Nanobody variants against a fungal glutathione peroxidase

A site built mostly from loops asks a binder to solve two chemical problems together: covering exposed aromatic and aliphatic side chains, and accommodating the polar side chains and backbone groups between them. The target here, a glutathione peroxidase from leotiomyceta, presents such a surface to a nanobody (VHH). All structures and binding outcomes below are predicted, and none has been measured.

Target sequence: MAACKESPFYNFKVLDRNGREYPLSSTKGKVVLVVNTASKCSFTAQYQGLEDIYRQLREQYEEGFVILGFPCNQFLRQEPGSNDEIQSFCQLNYGVTFPVLAKVNVNGGQTAPIYRWLKKQKRESLGCRRITWNFTKFVIDRHGRVRSRWSPTRKPENLEAHLVELLKEH

Starting nanobody sequence: EVQLVESGGGLVQPGRSLTLSCAASGFTSSIQHMGWYRQAPGKQRELVAAIFRSYASYADSVKGRFTISRDNAKNSIYLQMNSLRPEDTALYYCAAQTPDDSDTMYWGQGTQVTVSS

Structure prediction before any mutation:
């Protein structure tokens, strides 16, 4: 069963920090953690936990795991910088090595198509489709299916067991 | 129907303190996100402090001097401004976001803070 035939995830157009297409098709067969991010939030320290889990799971599962960071300025404008400033911030302060992509909207009329789709797939624990704050997490399995959504307050290290469970699936 | 009313602005000397208040009314449920912004003459409006549930964040220029807090029972937020500087002179706005899907951001009318000798 080909994931691209049955999952729209792999066909959404997303842009890297340089405005060039980041091919989501390159994530086929991988567990993907999608996180909307900001550099001026009390949760910005979660970048450290994200980087730690990224390195740990890549050591065990190599190219089977990827994190995609989507900067977003919609939550009280806590991500005002350019894509280059955002990238420099992540690298200098947290040593981030996973892809941090171009800034997007996650709510409202100009919501990026990938986020419009993600929100339809999973709601937060209180039933809300809209993204509630910075550092909301979506977990996508090796076949492009959204398996879970985690609130902004859920620390990345608390996702490890769930991610490993999905990484062991074929 | 939704209103945000700021109070507590005024003229103060450098080094002094001031507390701003923002009372929210007309909401049918808990306000999800709230923050303080300011706009100095000739400048763009900038975020000063934000609160999500119980988590606070601050602009670099005010860290250590300003404290945002929230009183859920009164649907109010506060900005304690200590060690005020002339650069803090601005019209201070309260802002709130609701959980509706319109991505609506509500603004107060602002309260003036002037820091000068």
């Amino acid at each position: 069963m080909a994931a691209c035939k049955e999952s729209p995830f792999y066909n959404f157009k997303v842009l890297d920090r340089n405005g060039r297409e980041y091919p989501l098709s390159s994530t086929k067969g991988k567990v993907v953690l999608v996180v909307n991010t900001a550099s001026k939030c009390s949760f910005t320290a979660q970048y450290q936990g994200l980087e730690d889990i990224y390195r740990q799971l890549r050591e065990q599962y190599e190219e089977g795991f990827v994190i995609l960071g989507f900067p977003c300025n919609q939550f009280l404008r806590q991500e005002p910088g350019s894509n280059d400033e955002i990238q420099s911030f992540c690298q200098l302060n947290y040593g981030v090595t996973f892809p941090v992509l171009a800034k997007v909207n996650v709510n409202g009329g100009q919501t990026a198509p990938i986020y419009r789709w993600l929100k339809k797939q999973k709601r937060e624990s209180l039933g809300c489709r809209r993204i509630t704050w910075n550092f909301t997490k979506f977990v996508i399995d090796r076949h492009g299916r959204v398996r879970s959504r985690w609130s902004p307050t859920r620390k990345p290290e608390n996702l490890e067991a769930h991610l490993v469970e999905l990484l062991k699936e074929h | 129907e939704v209103q945000l009313v700021e109070s507590g602005g005024g003229l103060v000397q450098p080094g002094r303190s001031l507390t701003l208040s923002c009372a929210a009314s007309g909401f049918t449920s808990s306000i999800q996100h709230m923050g303080w912004y300011r706009q100095a003459p000739g400048k763009q409006r900038e975020l000063v402090a934000a609160i999500f549930r119980s988590y606070a964040s601050y602009a670099d220029s005010v860290k250590g001097r300003f404290t945002i807090s929230r009183d859920n029972a009164k649907n109010s937020i506060y900005l304690q401004m200590n060690s005020l500087r002339p650069e803090d002179t601005a019209l201070y706005y309260c802002a709130a976001q609701t959980p509706d899907d319109s991505d609506t951001m509500y603004w107060g009318q602002g309260t003036q803070v002037t820091v000068s000798s």

Residues are numbered sequentially along each chain, not by an antibody scheme. In the starting model, the binder's CDR2 lies against target S42, F43, W133, P152 and T153, while CDR1 reaches target L76, R130, T132 and W133. CDR3 and the framework residues Y37 and L47 meet the target loop from Q74 to Q78. Each variant makes one edit to the running best, initially the starting design, and is compared with it.

1. S57N replaces a CDR2 serine that rests against target S42. Predicted affinity falls. The variant has no reliable pose to inspect, but the longer amide may fit poorly in the space that serine occupies.

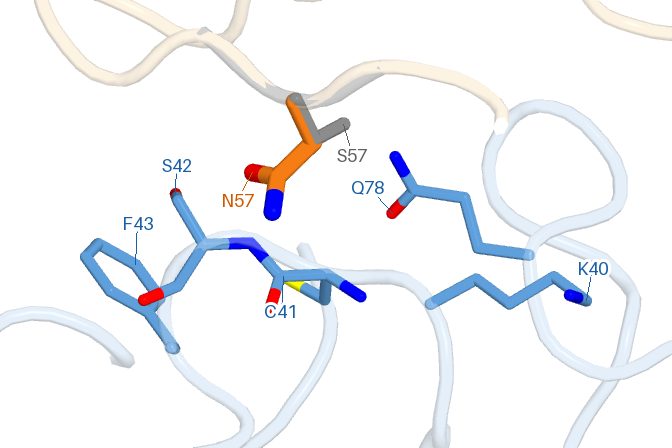
S57N near target C41, S42 and F43, with the old side chain in gray, the new one in orange and target residues in blue. Throughout, dashed lines are the polar contacts of just the one model drawn; some don't hold up in repeat predictions, and the text doesn't count them.

2. Y55V puts a short, branched side chain in place of the CDR2 tyrosine that contacts target F43 and T153. The result is a large predicted loss. No dependable complex emerges, and valine probably lacks the reach and flat surface needed to span both residues.

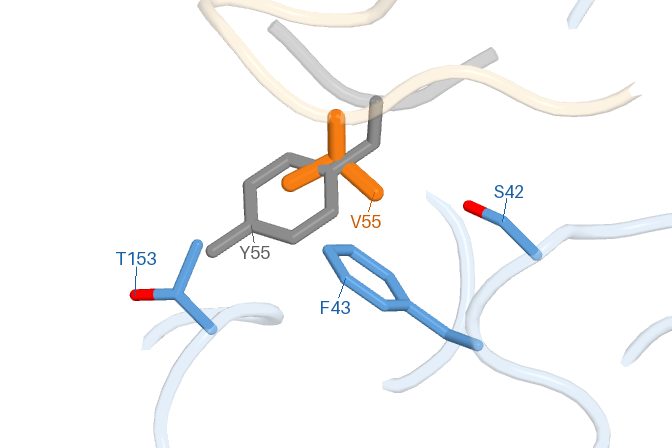
Y55V beside target S42, F43 and T153.

3. S57G removes the binder side chain next to target S42. The modelled interaction gets much weaker, and the binder's placement becomes uncertain. Glycine gives up serine's packing and may also loosen the CDR2 backbone, so being small appears insufficient here.

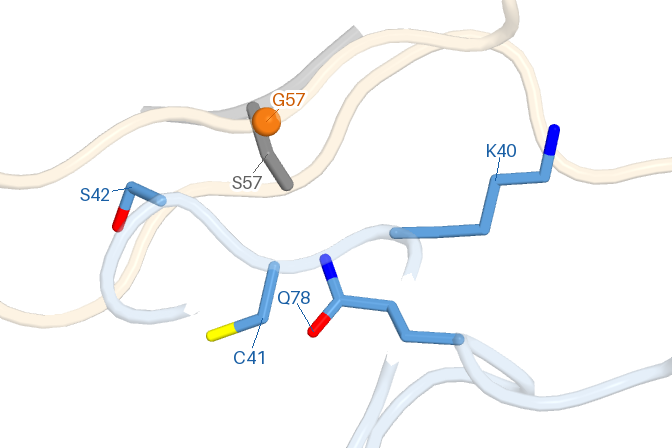
S57G with target K40, C41, S42 and Q78.

4. F52Y adds a hydroxyl to the CDR2 ring that sits against target F43, W133 and P152. Predicted affinity is about unchanged, and the edit is not kept. Tyrosine retains both aromatic partners but loses P152, which suggests that ring contact with F43 and W133 matters most.

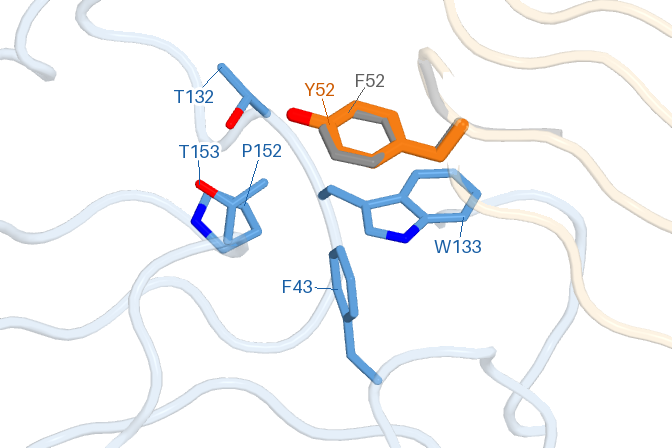
F52Y among target F43, W133 and P152.

5. S102T adds a methyl group to a CDR3 serine that has no consistent contact with the target. The edit is computed to be favorable, and this variant becomes the running best. Threonine lies against target Q74 and F75, while binder F52 loses its contact with target P152. The added methyl probably helps cover a part of the loop that serine leaves open.

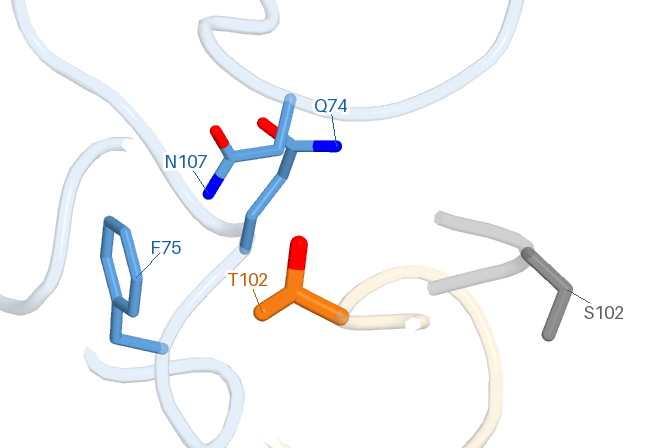
S102T near target Q74, F75 and N107.

6. P99W, made with T102 in place, exchanges a CDR3 proline that has a backbone hydrogen bond to target R130. The modelled interaction stays about as strong, so proline remains. Tryptophan packs against R130 in place of that bond, and binder F52 regains target P152. These changes may roughly cancel.

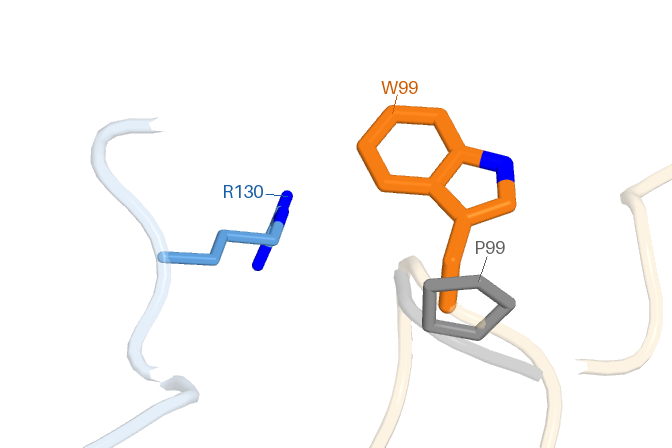
P99W beside target R130.

7. M105P alters the CDR3 methionine that lies across target L76 and R77 in the running best. Predicted affinity falls sharply, with no trustworthy pose for the variant. Proline has less reach and no backbone NH, so it could both remove packing and distort the base of CDR3.

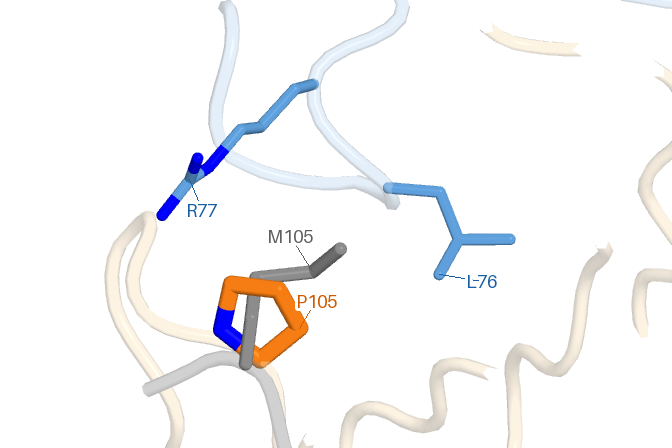
M105P with target L76 and R77.

8. G35E introduces an acidic side chain at a CDR1 glycine that only grazes target L76. This is computed to be strongly unfavorable. The resulting contacts are uncertain, but glutamate would plausibly crowd the leucine and bury a charge beside a nonpolar group.

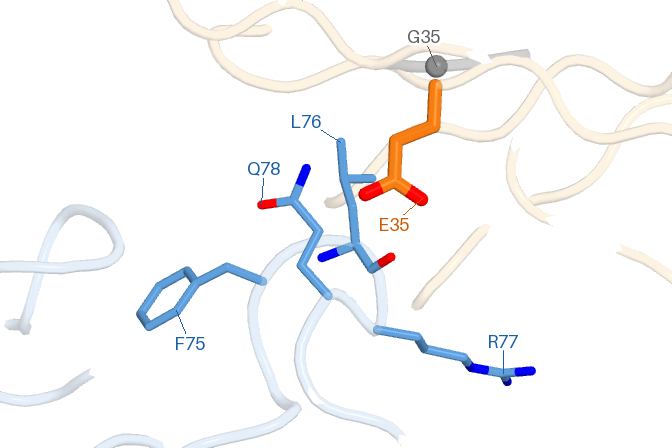
G35E near target F75, L76, R77 and Q78.

9. S57M places a long, nonpolar side chain at the CDR2 serine, which now touches target C41 as well as S42. A large predicted loss follows, and the complex cannot be modelled with confidence. Together with asparagine and glycine, this points to a closely fitted position where serine's size and hydroxyl may both count.

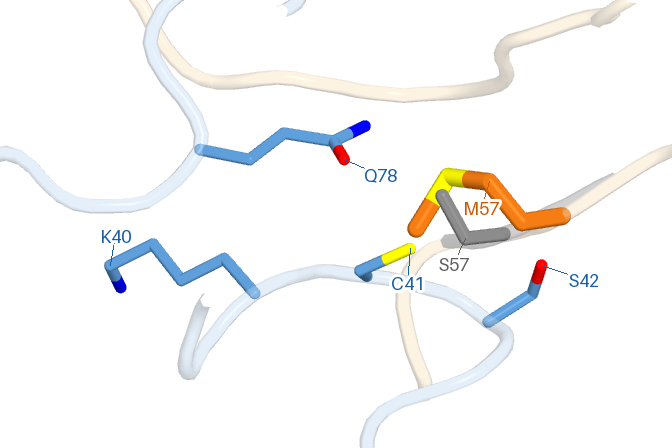
S57M beside target K40, C41 and S42.

10. Y55E swaps the CDR2 ring touching target F43 and T153 for a flexible acid. The modelled interaction gets weaker. Glutamate still reaches F43 but loses T153, and its methylene groups are probably only a partial substitute for an aromatic face.

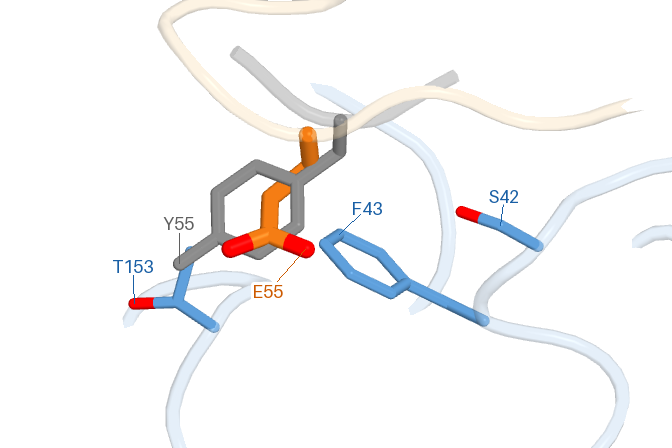
Y55E with target S42, F43 and T153.

11. Q97W replaces a CDR3 glutamine that hydrogen bonds to the backbone of target Q74 and L76 and packs against F75 and L76. Predicted affinity drops steeply, and no convincing pose is found. The bulky indole cannot reproduce the amide's pairing of donor and acceptor, and it may not fit against the loop.

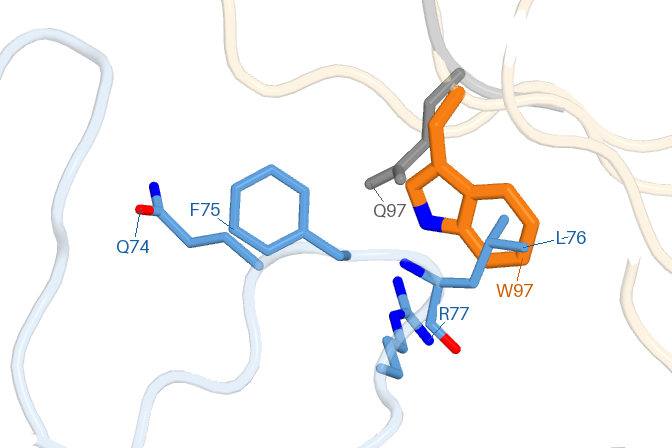
Q97W near target Q74, F75, L76 and R77.

12. F52W enlarges the CDR2 ring that contacts target F43 and W133 in the running best. Predicted affinity rises, and W52 is carried forward with T102. Tryptophan keeps both partners and extends to target P152 and T153. Elsewhere, binder H33 loses contact with target F75, and binder L47 with target Q78. Broader coverage of the aromatic patch seems to outweigh those losses.

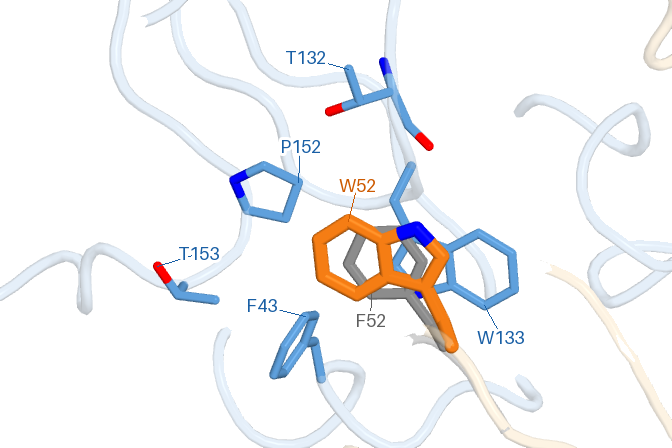
F52W among target F43, W133, P152 and T153.

13. W52L substitutes an aliphatic side chain for the binder tryptophan spanning target F43, W133, P152 and T153. The predicted loss is large. With no reliable pose, the reason is tentative: hydrophobicity alone may not replace the flat ring shared by phenylalanine, tyrosine and tryptophan.

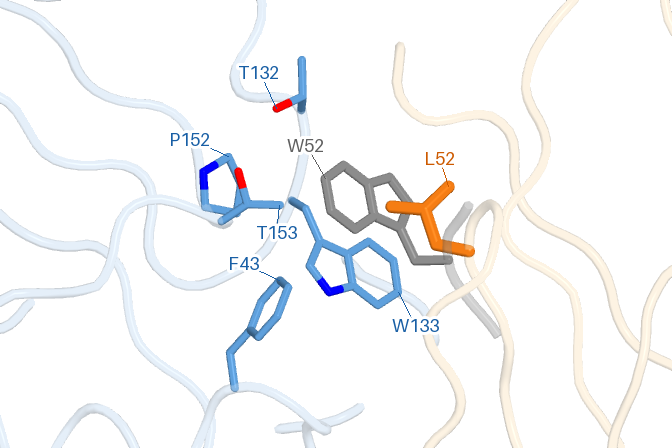
W52L with target F43, W133, P152 and T153.

14. Q97M puts a nonpolar side chain of similar length in place of the binder glutamine bonded to the backbone of target Q74 and L76. The modelled interaction becomes far weaker. Methionine still fits against target Q74, F75 and L76, but the hydrogen bonds are gone. Read alongside Q97W, this suggests that the position depends on the amide and that filling the space is not enough.

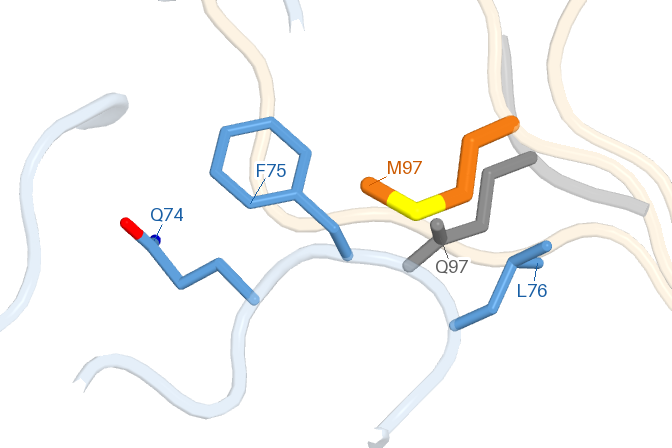
Q97M beside target Q74, F75 and L76.

15. H33A trims a CDR1 histidine that contacts target L76 and W133 and hydrogen bonds to the backbone of target T132. The edit brings a predicted gain and joins W52 and T102 in the running best. Alanine keeps both packing partners without the hydrogen bond. Binder Q32 now touches target W133, while binder W52 loses target T153. A smaller residue may let CDR1 settle closer to W133, although the contacts alone do not establish why the trade helps.

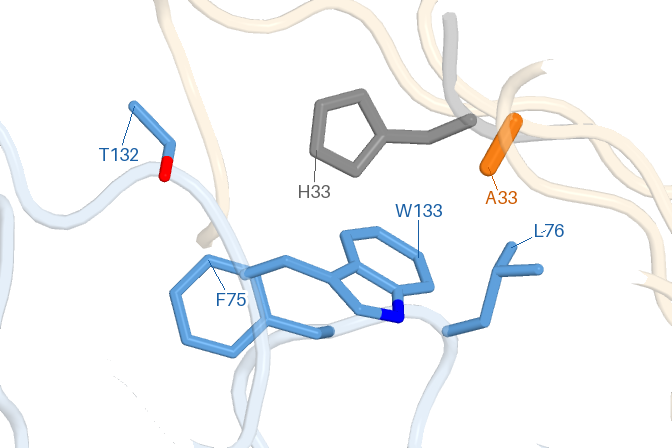
H33A near target F75, L76, T132 and W133.

16. W52V shortens the CDR2 side chain that now covers target F43, W133 and P152. It is computed to be highly unfavorable, leaving the binding geometry unresolved. As with leucine, the likely cause is the loss of a broad ring against the target's aromatic residues.

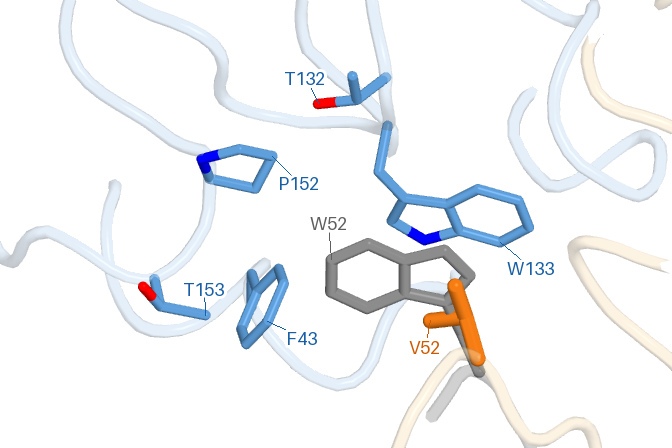
W52V with target F43, W133 and P152.

17. Y55K introduces a positive charge at the binder tyrosine lying against target F43 and T153. Predicted affinity falls a long way. Lysine keeps only F43, as glutamate does, so the contacts do not explain the larger penalty. All three replacements at this position are consistent with a preference for tyrosine's ring and reach.

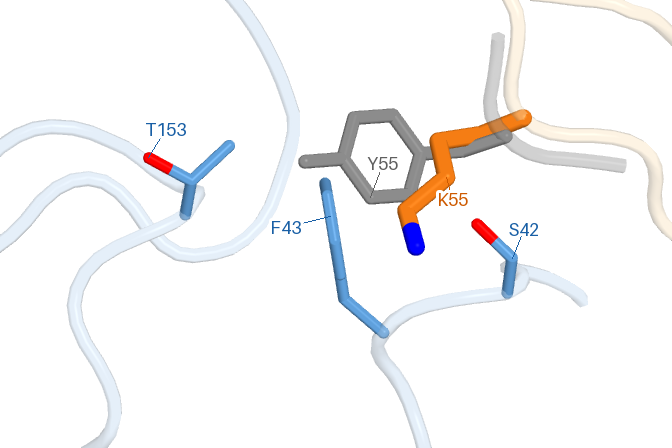
Y55K beside target S42, F43 and T153.

The best design overall is variant 15, which carries H33A/F52W/S102T. Its predicted affinity is far above that of the starting design, and its interface is modelled with confidence.

Final nanobody sequence: EVQLVESGGGLVQPGRSLTLSCAASGFTSSIQAMGWYRQAPGKQRELVAAIWRSYASYADSVKGRFTISRDNAKNSIYLQMNSLRPEDTALYYCAAQTPDDTDTMYWGQGTQVTVSS

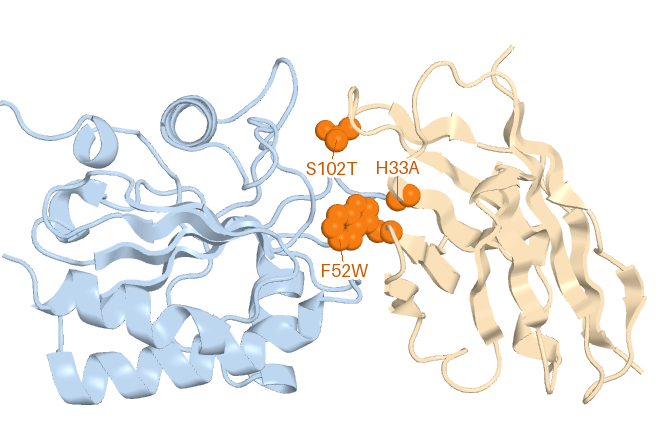
The whole final complex, with the target in pale blue, the binder in pale orange and the side chains changed by H33A/F52W/S102T as orange spheres.

Against this target, the predictions favor aromatic CDR2 side chains over the patch formed by target F43, W133, P152 and T153. Tryptophan does best at binder position 52, ahead of phenylalanine and tyrosine, and tyrosine is preferred at 55. Smaller residues suit the nearby binder positions: serine at 57 against target C41 and S42, and alanine at 33 against target L76 and W133.

Along the target loop from Q74 to R77, the models favor backbone hydrogen bonding by binder Q97, with packing from threonine at 102 and methionine at 105. Binder Y37 and D103 also hydrogen bond to this loop, though no variant tests them. Binder position 99, beside target R130, accepts proline or tryptophan about equally. The binder changes that the predictions argue against are aliphatic residues at 52, valine or a charge at 55, anything tried other than serine at 57, loss of the amide at 97, glutamate at 35 and proline at 105.